User: The target is a response regulator from Algoriphagus, possibly just one domain of it, and the binder is a nanobody.

Target: MLPKKIIAIDDDPICILITKKLLEKSGLIGEGVSFKSFNSPREGLTHLINELSFSKGEVILILDINMPELSGFDILNEIKSEFTDNLHVFMLTSSISMAHREMANEYKLIKGYFNKPLNKESIEILKTYLSK

Starting nanobody: EVQLVESGGGLVQAGGSLGLSCSASGLTSRLFVLGWYRQAPGKQREFVARISIYGNTEYADTVKGRFTISRDNAKNTVYLQMNSLKPEDTAVYYCSSQNLRREEYWGQGTLVTVSS

Here is the predicted structure of the unmutated complex.
């Protein structure tokens, strides 16, 4: 079984902590599934590309939209022409903008669009991408 | 068209050192992994080392501590410094490139012979 990873990129450390705790409580993080998070969009992007370069396992990216220097969409634009089928992106955002939701529909990489914080429905959707 | 050209192979005594280089041209992707594989006579091609565009590296267990991979992104060139060479390192060494879509490209190889 190839290892699976959840990567979170969000400039808000409180949101990252809540997300991590909810994933731990739900059993999504554990044997065979690791979690790593980044407050810096640039550091997160570098790590994501290194993971996609070497990993053959499934990668879930939990991605905020509004971040300083690089938005979530800026990050996706760096990889969308290069992506693999083993990357699944889920937006997790406080944004209520219809324009952001419409923009997200243009990205095949994006498998879900969630409002903060993760709820039970969102977690069940994530489980389907971590199981066979 | 993608071309990978190796150089630096040759004959070296056991315990010696040798540096390989590989020039990549015609790559159509921005985010690619460069690497080295080798094939000894009568054996399957095996992984040696690889390096991401941001410099993250992986090595086969058999070469860890003896071989060092590096790259120059401005020249699209990957290097393999081989130290403490053993007769078991004798092989044709192939340069490789792989994009995130897992499309692979290979050079024609350069022979390294390690004499006892």
């Amino acid at each position: 079984m190839l290892p699976k990873k959840i990567i979170a990129i969000d400039d808000d450390p409180i949101c990252i902590l809540i997300t991590k705790k909810l994933l731990e409580k739900s059993g999504l993080i554990g044997e065979g599934v690791s979690f790593k998070s980044f407050n810096s969009p640039r550091e997160g992007l570098t790590h994501l590309i290194n993971e996609l370069s070497f990993s053959k396992g499934e990668v879930i990216l939990i991605l905020d939209i509004n971040m300083p220097e690089l938005s979530g969409f800026d990050i996706l634009n760096e990889i969308k022409s290069e992506f693999t089928d083993n990357l699944h992106v889920f937006m997790l955002t406080s944004s209520i903008s219809m324009a952001h939701r419409e923009m997200a529909n243009e990205y095949k990489l994006i498998k879900g669009y969630f409002n903060k914080p993760l709820n039970k429905e969102s977690i069940e959707i994530l489980k389907t991408y971590l199981s066979k | 068209e993608v071309q990978l050209v190796e150089s630096g192979g040759g004959l070296v005594q056991a315990g010696g050192s040798l540096g390989l280089s590989c020039s990549a041209s015609g790559l159509t992707s921005r985010l690619f992994v460069l690497g080295w594989y080798r094939q000894a006579p009568g054996k399957q091609r095996e992984f040696v080392a690889r390096i991401s565009i941001y410099g993250n590296t992986e090595y086969a267990d058999t070469v860890k501590g003896r071989f060092t991979i590096s790259r120059d992104n401005a020249k699209n060139t990957v290097y393999l410094q081989m130290n403490s060479l053993k007769p078991e390192d004798t092989a044709v060494y192939y340069c490789s490139s792989q994009n995130l879509r897992r499309e692979e490209y290979w050079g024609q190889g350069t022979l390294v012979t390690v004499s006892s």

Where is the site?

Advisor: It spans two helical stretches of the target, T46 to F54 and E78 to E82, and the loops following them. Numbering is sequential along each chain, not by an antibody scheme. All structures and binding effects here are computed, not measured. Each variant is built on, and compared with, the best design so far.

User: Binder Y54, in CDR2, rests against target T46 and I49, while Q98, in CDR3, has no stable contact. Would a Y54→T, Q98→E variant bind weaker or stronger?

Advisor: Stronger, by prediction, so both changes are kept. Threonine retains those contacts and adds a hydrogen bond to target N50, while binder E98 grazes target K56. The new bond may explain the gain, though neither change is isolated.

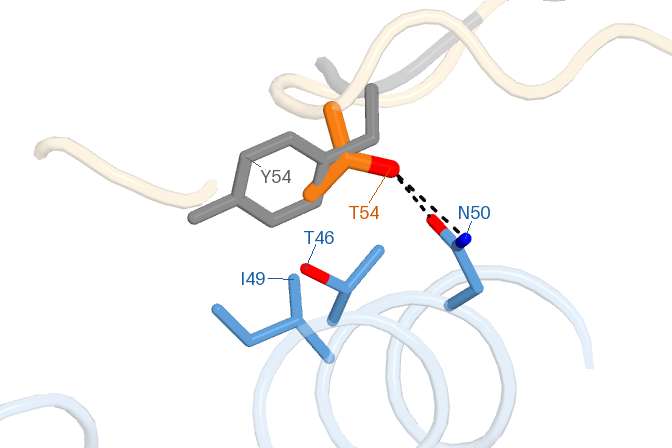
Y54→T beside target T46, I49 and N50, with the old side chain gray, the new one orange and target residues blue. Each close-up shows one of several predicted models, with close polar atoms joined by dashes; the discussion ignores those that don't recur across predictions.

User: In CDR3, L100 lies against target L52, S53 and E82. Binder R102 hydrogen-bonds to the target backbone at L52, S53 and S55 and touches K56. Is the L100→Y, R102→N variant a weaker or stronger partner?

Advisor: Far weaker, the prediction suggests, with no reliable pose, so both are dropped. Tyrosine may be too bulky, or asparagine too short to reach that backbone.

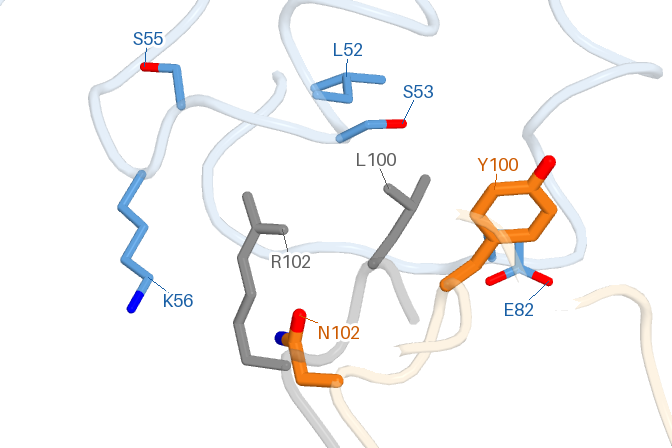
L100→Y and R102→N overlaid on the earlier pose, with target L52, S53, S55, K56 and E82.

User: In CDR2, R50 leans on target F54 and hydrogen-bonds to its backbone, while N56 touches target N50 and F54. Does R50→G with N56→I reduce affinity?

Advisor: Yes, predicted affinity drops sharply, and no convincing pose emerges. Glycine probably leaves the target's aromatic ring uncovered, though isoleucine could also contribute.

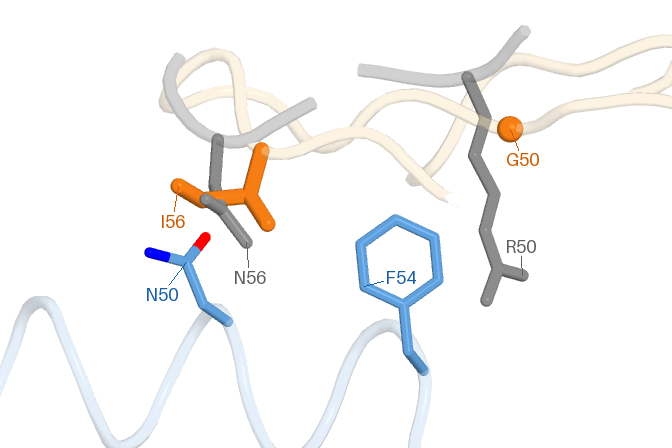
R50→G and N56→I with target N50 and F54.

User: V33, in CDR1, sits against target S53 and F54. What does V33→A, with R102→H at the backbone-binding arginine, do to the complex's strength?

Advisor: It greatly weakens the modelled complex, leaving its arrangement uncertain. Both side chains shorten, so either could fall short of its partners.

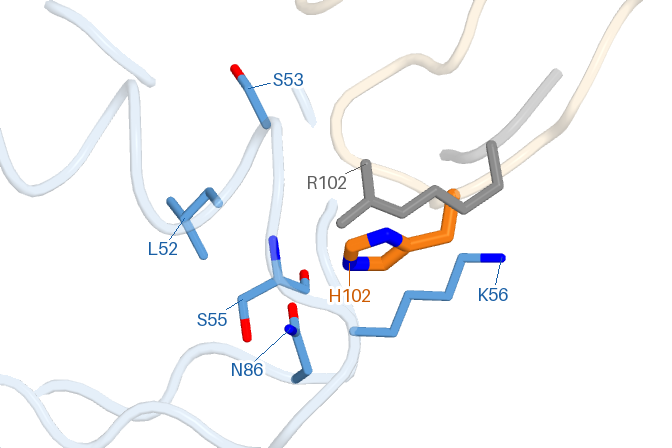
R102→H with target L52, S53, S55, K56 and N86.

User: Binder I53, in CDR2, only brushes target I49. What happens to affinity with I53→S?

Advisor: Predicted affinity rises, and the change joins the best design so far. Serine brushes the same residue, so the contacts don't explain the gain.

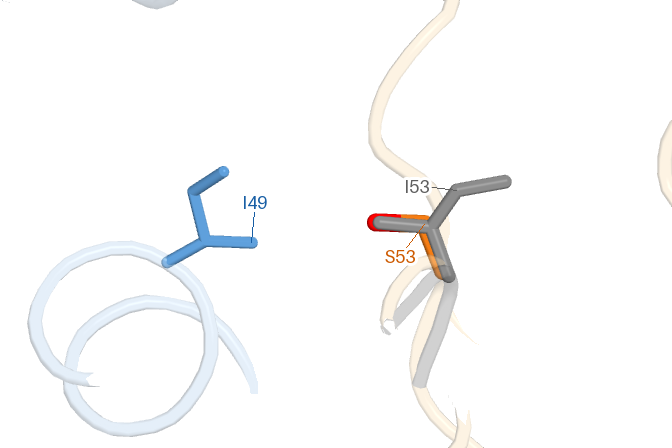
I53→S beside target I49.

User: Would L100→D, replacing the leucine against target L52, S53 and E82, bind weaker or stronger?

Advisor: Much weaker is the expectation, with no dependable pose. Aspartate likely sacrifices nonpolar packing and brings a negative charge near target E82.

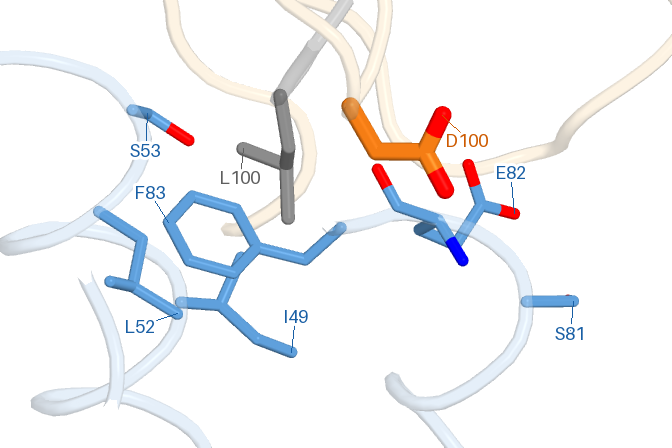
L100→D overlaid on the earlier pose, with target I49, L52, S53, S81, E82 and F83.

User: S29, in CDR1, hydrogen-bonds to target E82. Is the S29→T variant a weaker or stronger partner?

Advisor: Apparently neither: the predictions are about equal, so serine stays. Threonine only skims target E82, and binder R50 loses its bond to the target F54 backbone. Why those losses cost so little is unclear.

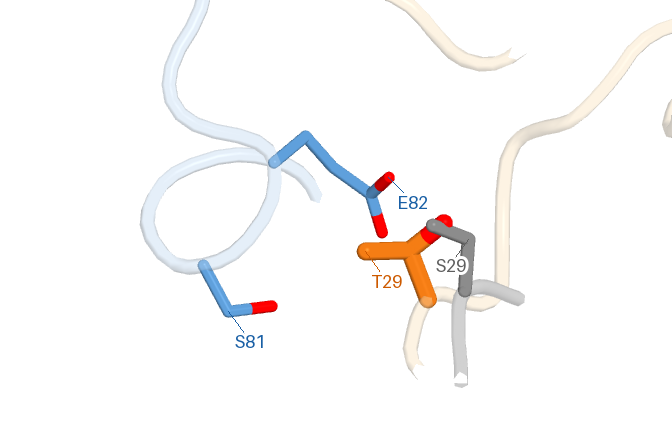
S29→T beside target S81 and E82.

User: Binder T54 touches target T46 and I49 and bonds to N50, while binder L100 meets target L52, S53 and E82. Does T54→V with L100→E reduce affinity?

Advisor: Yes, steeply in the prediction, which finds no settled pose. Valine lacks the bonding hydroxyl, and glutamate may repel target E82.

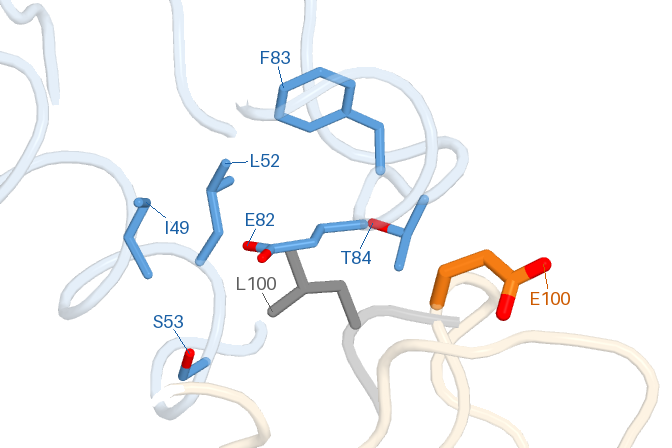
L100→E with target I49, L52, S53, E82, F83 and T84.

User: What does R50→W, at the arginine holding target F54, do to the complex's strength?

Advisor: It is predicted to weaken it severely, with no trustworthy pose. A rigid ring system probably cannot reproduce arginine's combination of flexible packing and backbone hydrogen bonding.

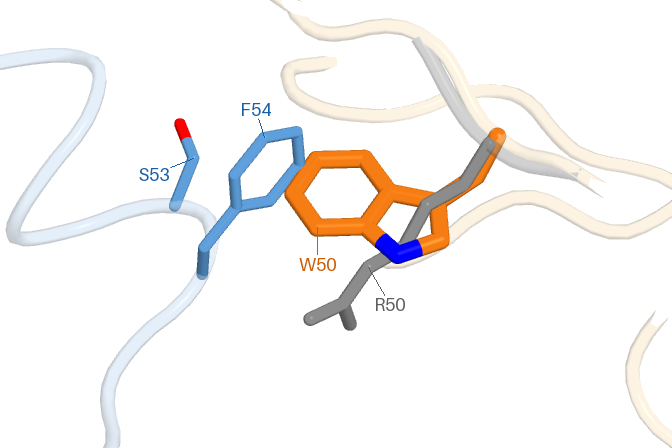
R50→W overlaid on the earlier pose, with target S53 and F54.

User: Binder S29 bonds to target E82, and binder N56 touches target N50 and F54. What happens to affinity with S29→R and N56→L?

Advisor: Computed affinity rises, and both carry forward. Arginine lies along target E82 and hydrogen-bonds to the backbone of S81, while leucine keeps asparagine's partners. Positive charge plausibly suits the glutamate, and a nonpolar side chain the phenylalanine, but their contributions can't be separated.

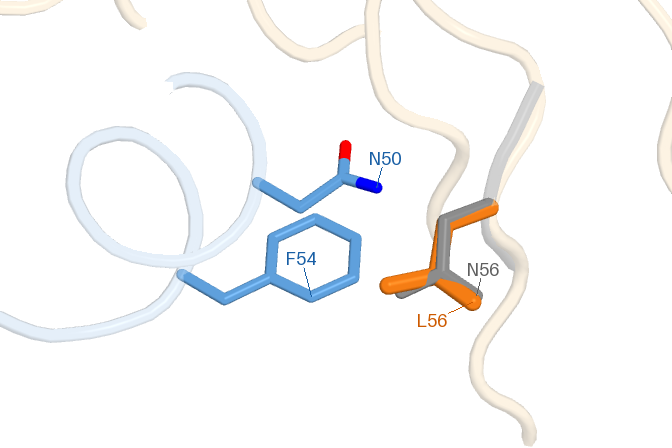
N56→L beside target N50 and F54.

User: R101, in CDR3, now rests on target F83, and binder R50 still holds target F54. Would an R50→V, R101→Y variant bind weaker or stronger?

Advisor: Far weaker, as modelled, and its placement is unresolved. Valine cannot supply arginine's hydrogen bond, which may be enough to explain it. Tyrosine's share is unknown.

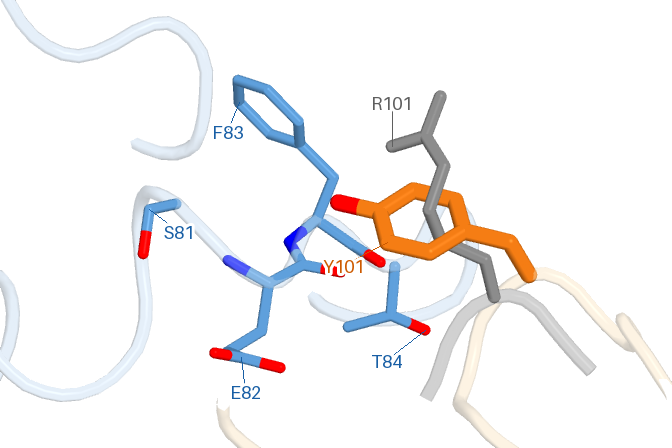
R101→Y overlaid on the earlier pose, with target S81, E82, F83 and T84.

User: In CDR1, R29 contacts target S81 and E82. Binder L31 nestles among target I49, I79 and E82, its backbone bonding to E82. Is the R29→K, L31→P variant a weaker or stronger partner?

Advisor: Much weaker, it appears from the prediction. Lysine touches target E82 without the S81 bond, and proline makes no lasting contact. Binder F32 now meets target I49 and E82, while binder L100 and R102 lose contacts with target S53. Proline has no backbone NH to donate and may reshape the loop.

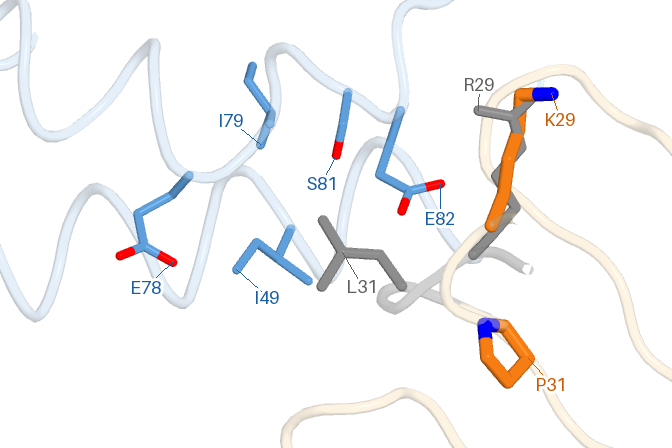
R29→K and L31→P with target I49, E78, I79, S81 and E82.

User: Does R50→F, replacing the arginine against target F54, reduce affinity?

Advisor: Yes, a large loss is predicted, without a clear pose. Phenylalanine could in principle stack on the target's ring, but its side chain cannot hydrogen-bond to the backbone, which seems to matter here.

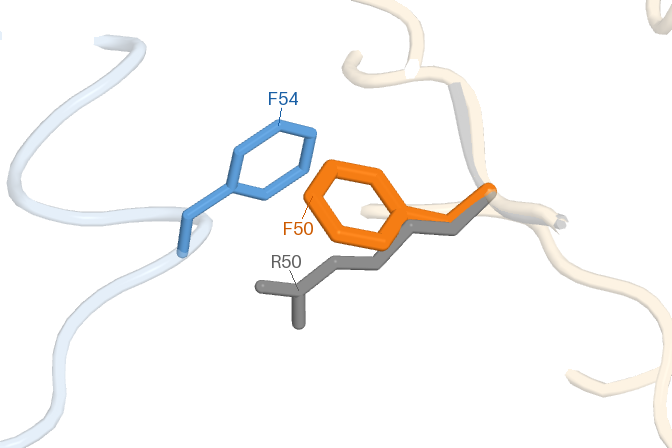
R50→F overlaid on the earlier pose, with target F54.

User: Binder L56 covers target N50 and F54, and binder R101 touches target F83. What do L56→Y and R101→P do to the complex's strength?

Advisor: They weaken the computed complex greatly, and no pose is credible. Tyrosine may crowd its neighbours, or proline may distort CDR3.

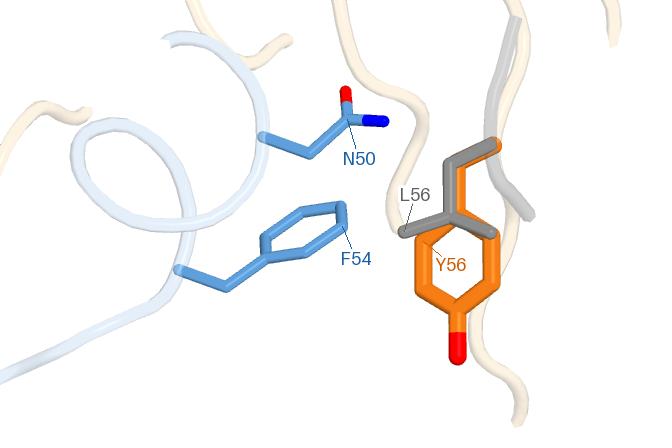
L56→Y beside target N50 and F54.

User: R30, in CDR1, forms salt bridges and hydrogen bonds with target E78 and E82, while binder E98 has no persistent contact. What happens to affinity with R30→N and E98→N?

Advisor: Predicted affinity falls. Binder N30 merely grazes target E82, and binder N98 grazes target S53. The binder also loses L31's bond to target E82, E58's packing against target F54 and R102's bond to target S53. Removing the salt bridges plausibly loosens the wider interface.

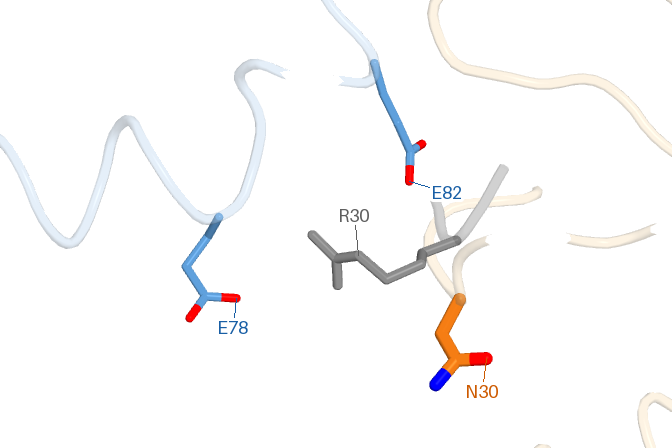
R30→N beside target E78 and E82.

User: S52, in CDR2, hydrogen-bonds to target N50 and touches F54, while binder R102 grips the target backbone. Would an S52→F, R102→M variant bind weaker or stronger?

Advisor: Far weaker, by prediction, with no well-defined pose. Neither new side chain can donate the old hydrogen bonds, and phenylalanine may not fit in serine's space.

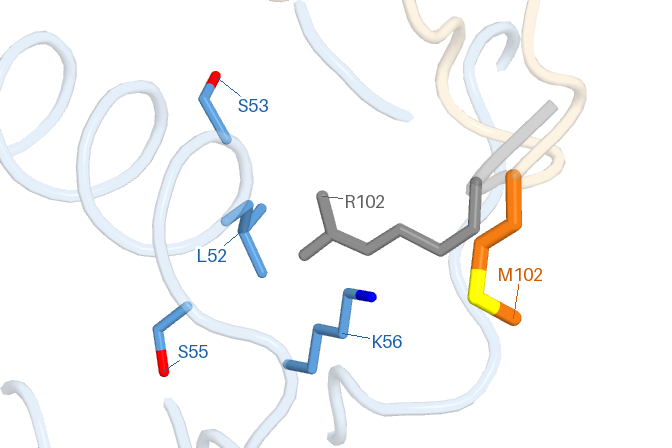
R102→M overlaid on the earlier pose, with target L52, S53, S55 and K56.

User: Binder S52 and T54 both hydrogen-bond to target N50. Is the S52→F, T54→V variant a weaker or stronger partner?

Advisor: A much weaker one is predicted, and it cannot be placed reliably. Losing both hydroxyls likely deprives target N50 of its partners, and the added bulk may clash.

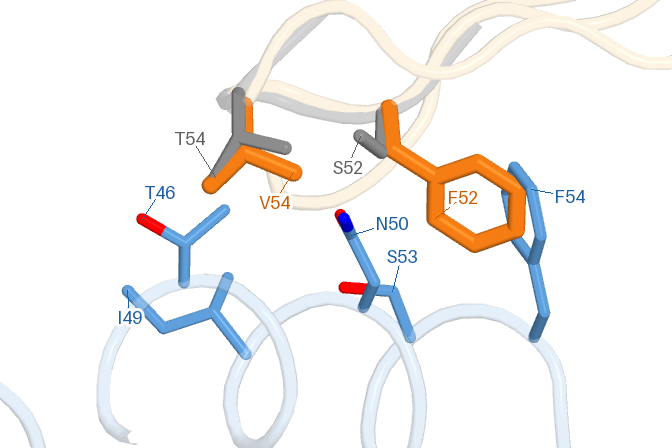
S52→F and T54→V overlaid on the earlier pose, with target T46, I49, N50, S53 and F54.

User: Binder R30 pairs with target E78 and E82, and binder L100 sits against target L52, S53 and E82. Does R30→K with L100→Y reduce affinity?

Advisor: Yes, modelled affinity drops heavily. Lysine finds no steady partner despite its charge, and tyrosine lies against target F83 instead. Binder F32 gains contacts with target I49, L52 and S53, while binder R29 stops packing against target E82 and binder L31 leaves target I49 and I79. Either change might drive this rearrangement.

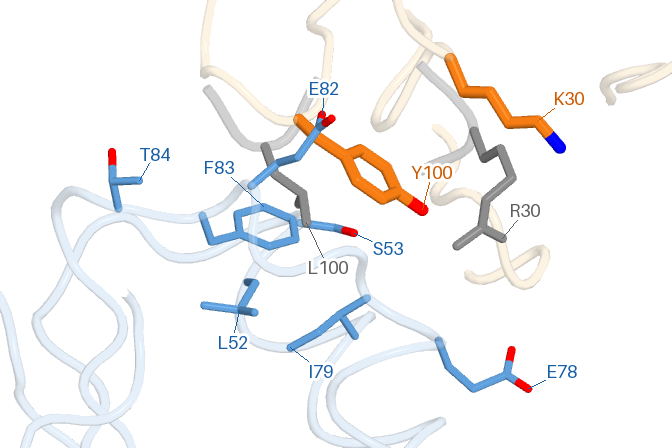
R30→K and L100→Y with target L52, S53, E78, I79, E82, F83 and T84.

User: Which design is best overall?

Advisor: The one carrying S29→R, I53→S, Y54→T, N56→L and Q98→E. It is predicted to bind far better than the start, with a confidently modelled interface.

Final nanobody: EVQLVESGGGLVQAGGSLGLSCSASGLTRRLFVLGWYRQAPGKQREFVARISSTGLTEYADTVKGRFTISRDNAKNTVYLQMNSLKPEDTAVYYCSSENLRREEYWGQGTLVTVSS

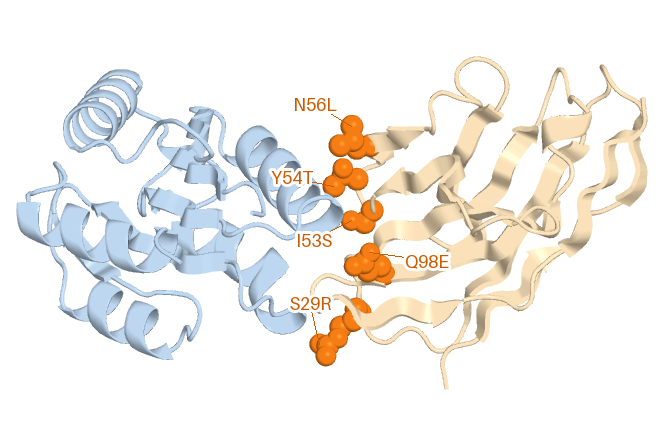
The whole final complex, with the target pale blue, the binder pale orange and side chains that differ from the start as orange spheres.

User: What does this target want from a binder?

Advisor: In CDR1, the predictions favor arginines at 29 and 30 facing the target's acidic E78 and E82 patch, with binder L31 against the nonpolar target I49 and I79. In CDR2, they favor small hydroxyl side chains at 52 and 54 bonding to target N50, and serine over isoleucine at binder position 53. Target F54 is surrounded by binder V33, R50, L56 and E58. In CDR3, L100 supplies compact packing, R101 meets target F83, and R102 reaches the target backbone.

The clearest things to avoid, each seen as a single change, are tryptophan or phenylalanine at binder position 50 and aspartate at 100. Prolines in the contacting loops, bulk at 52 and replacements for R30 or R102 also fare poorly in the predictions, though that evidence comes only from paired changes.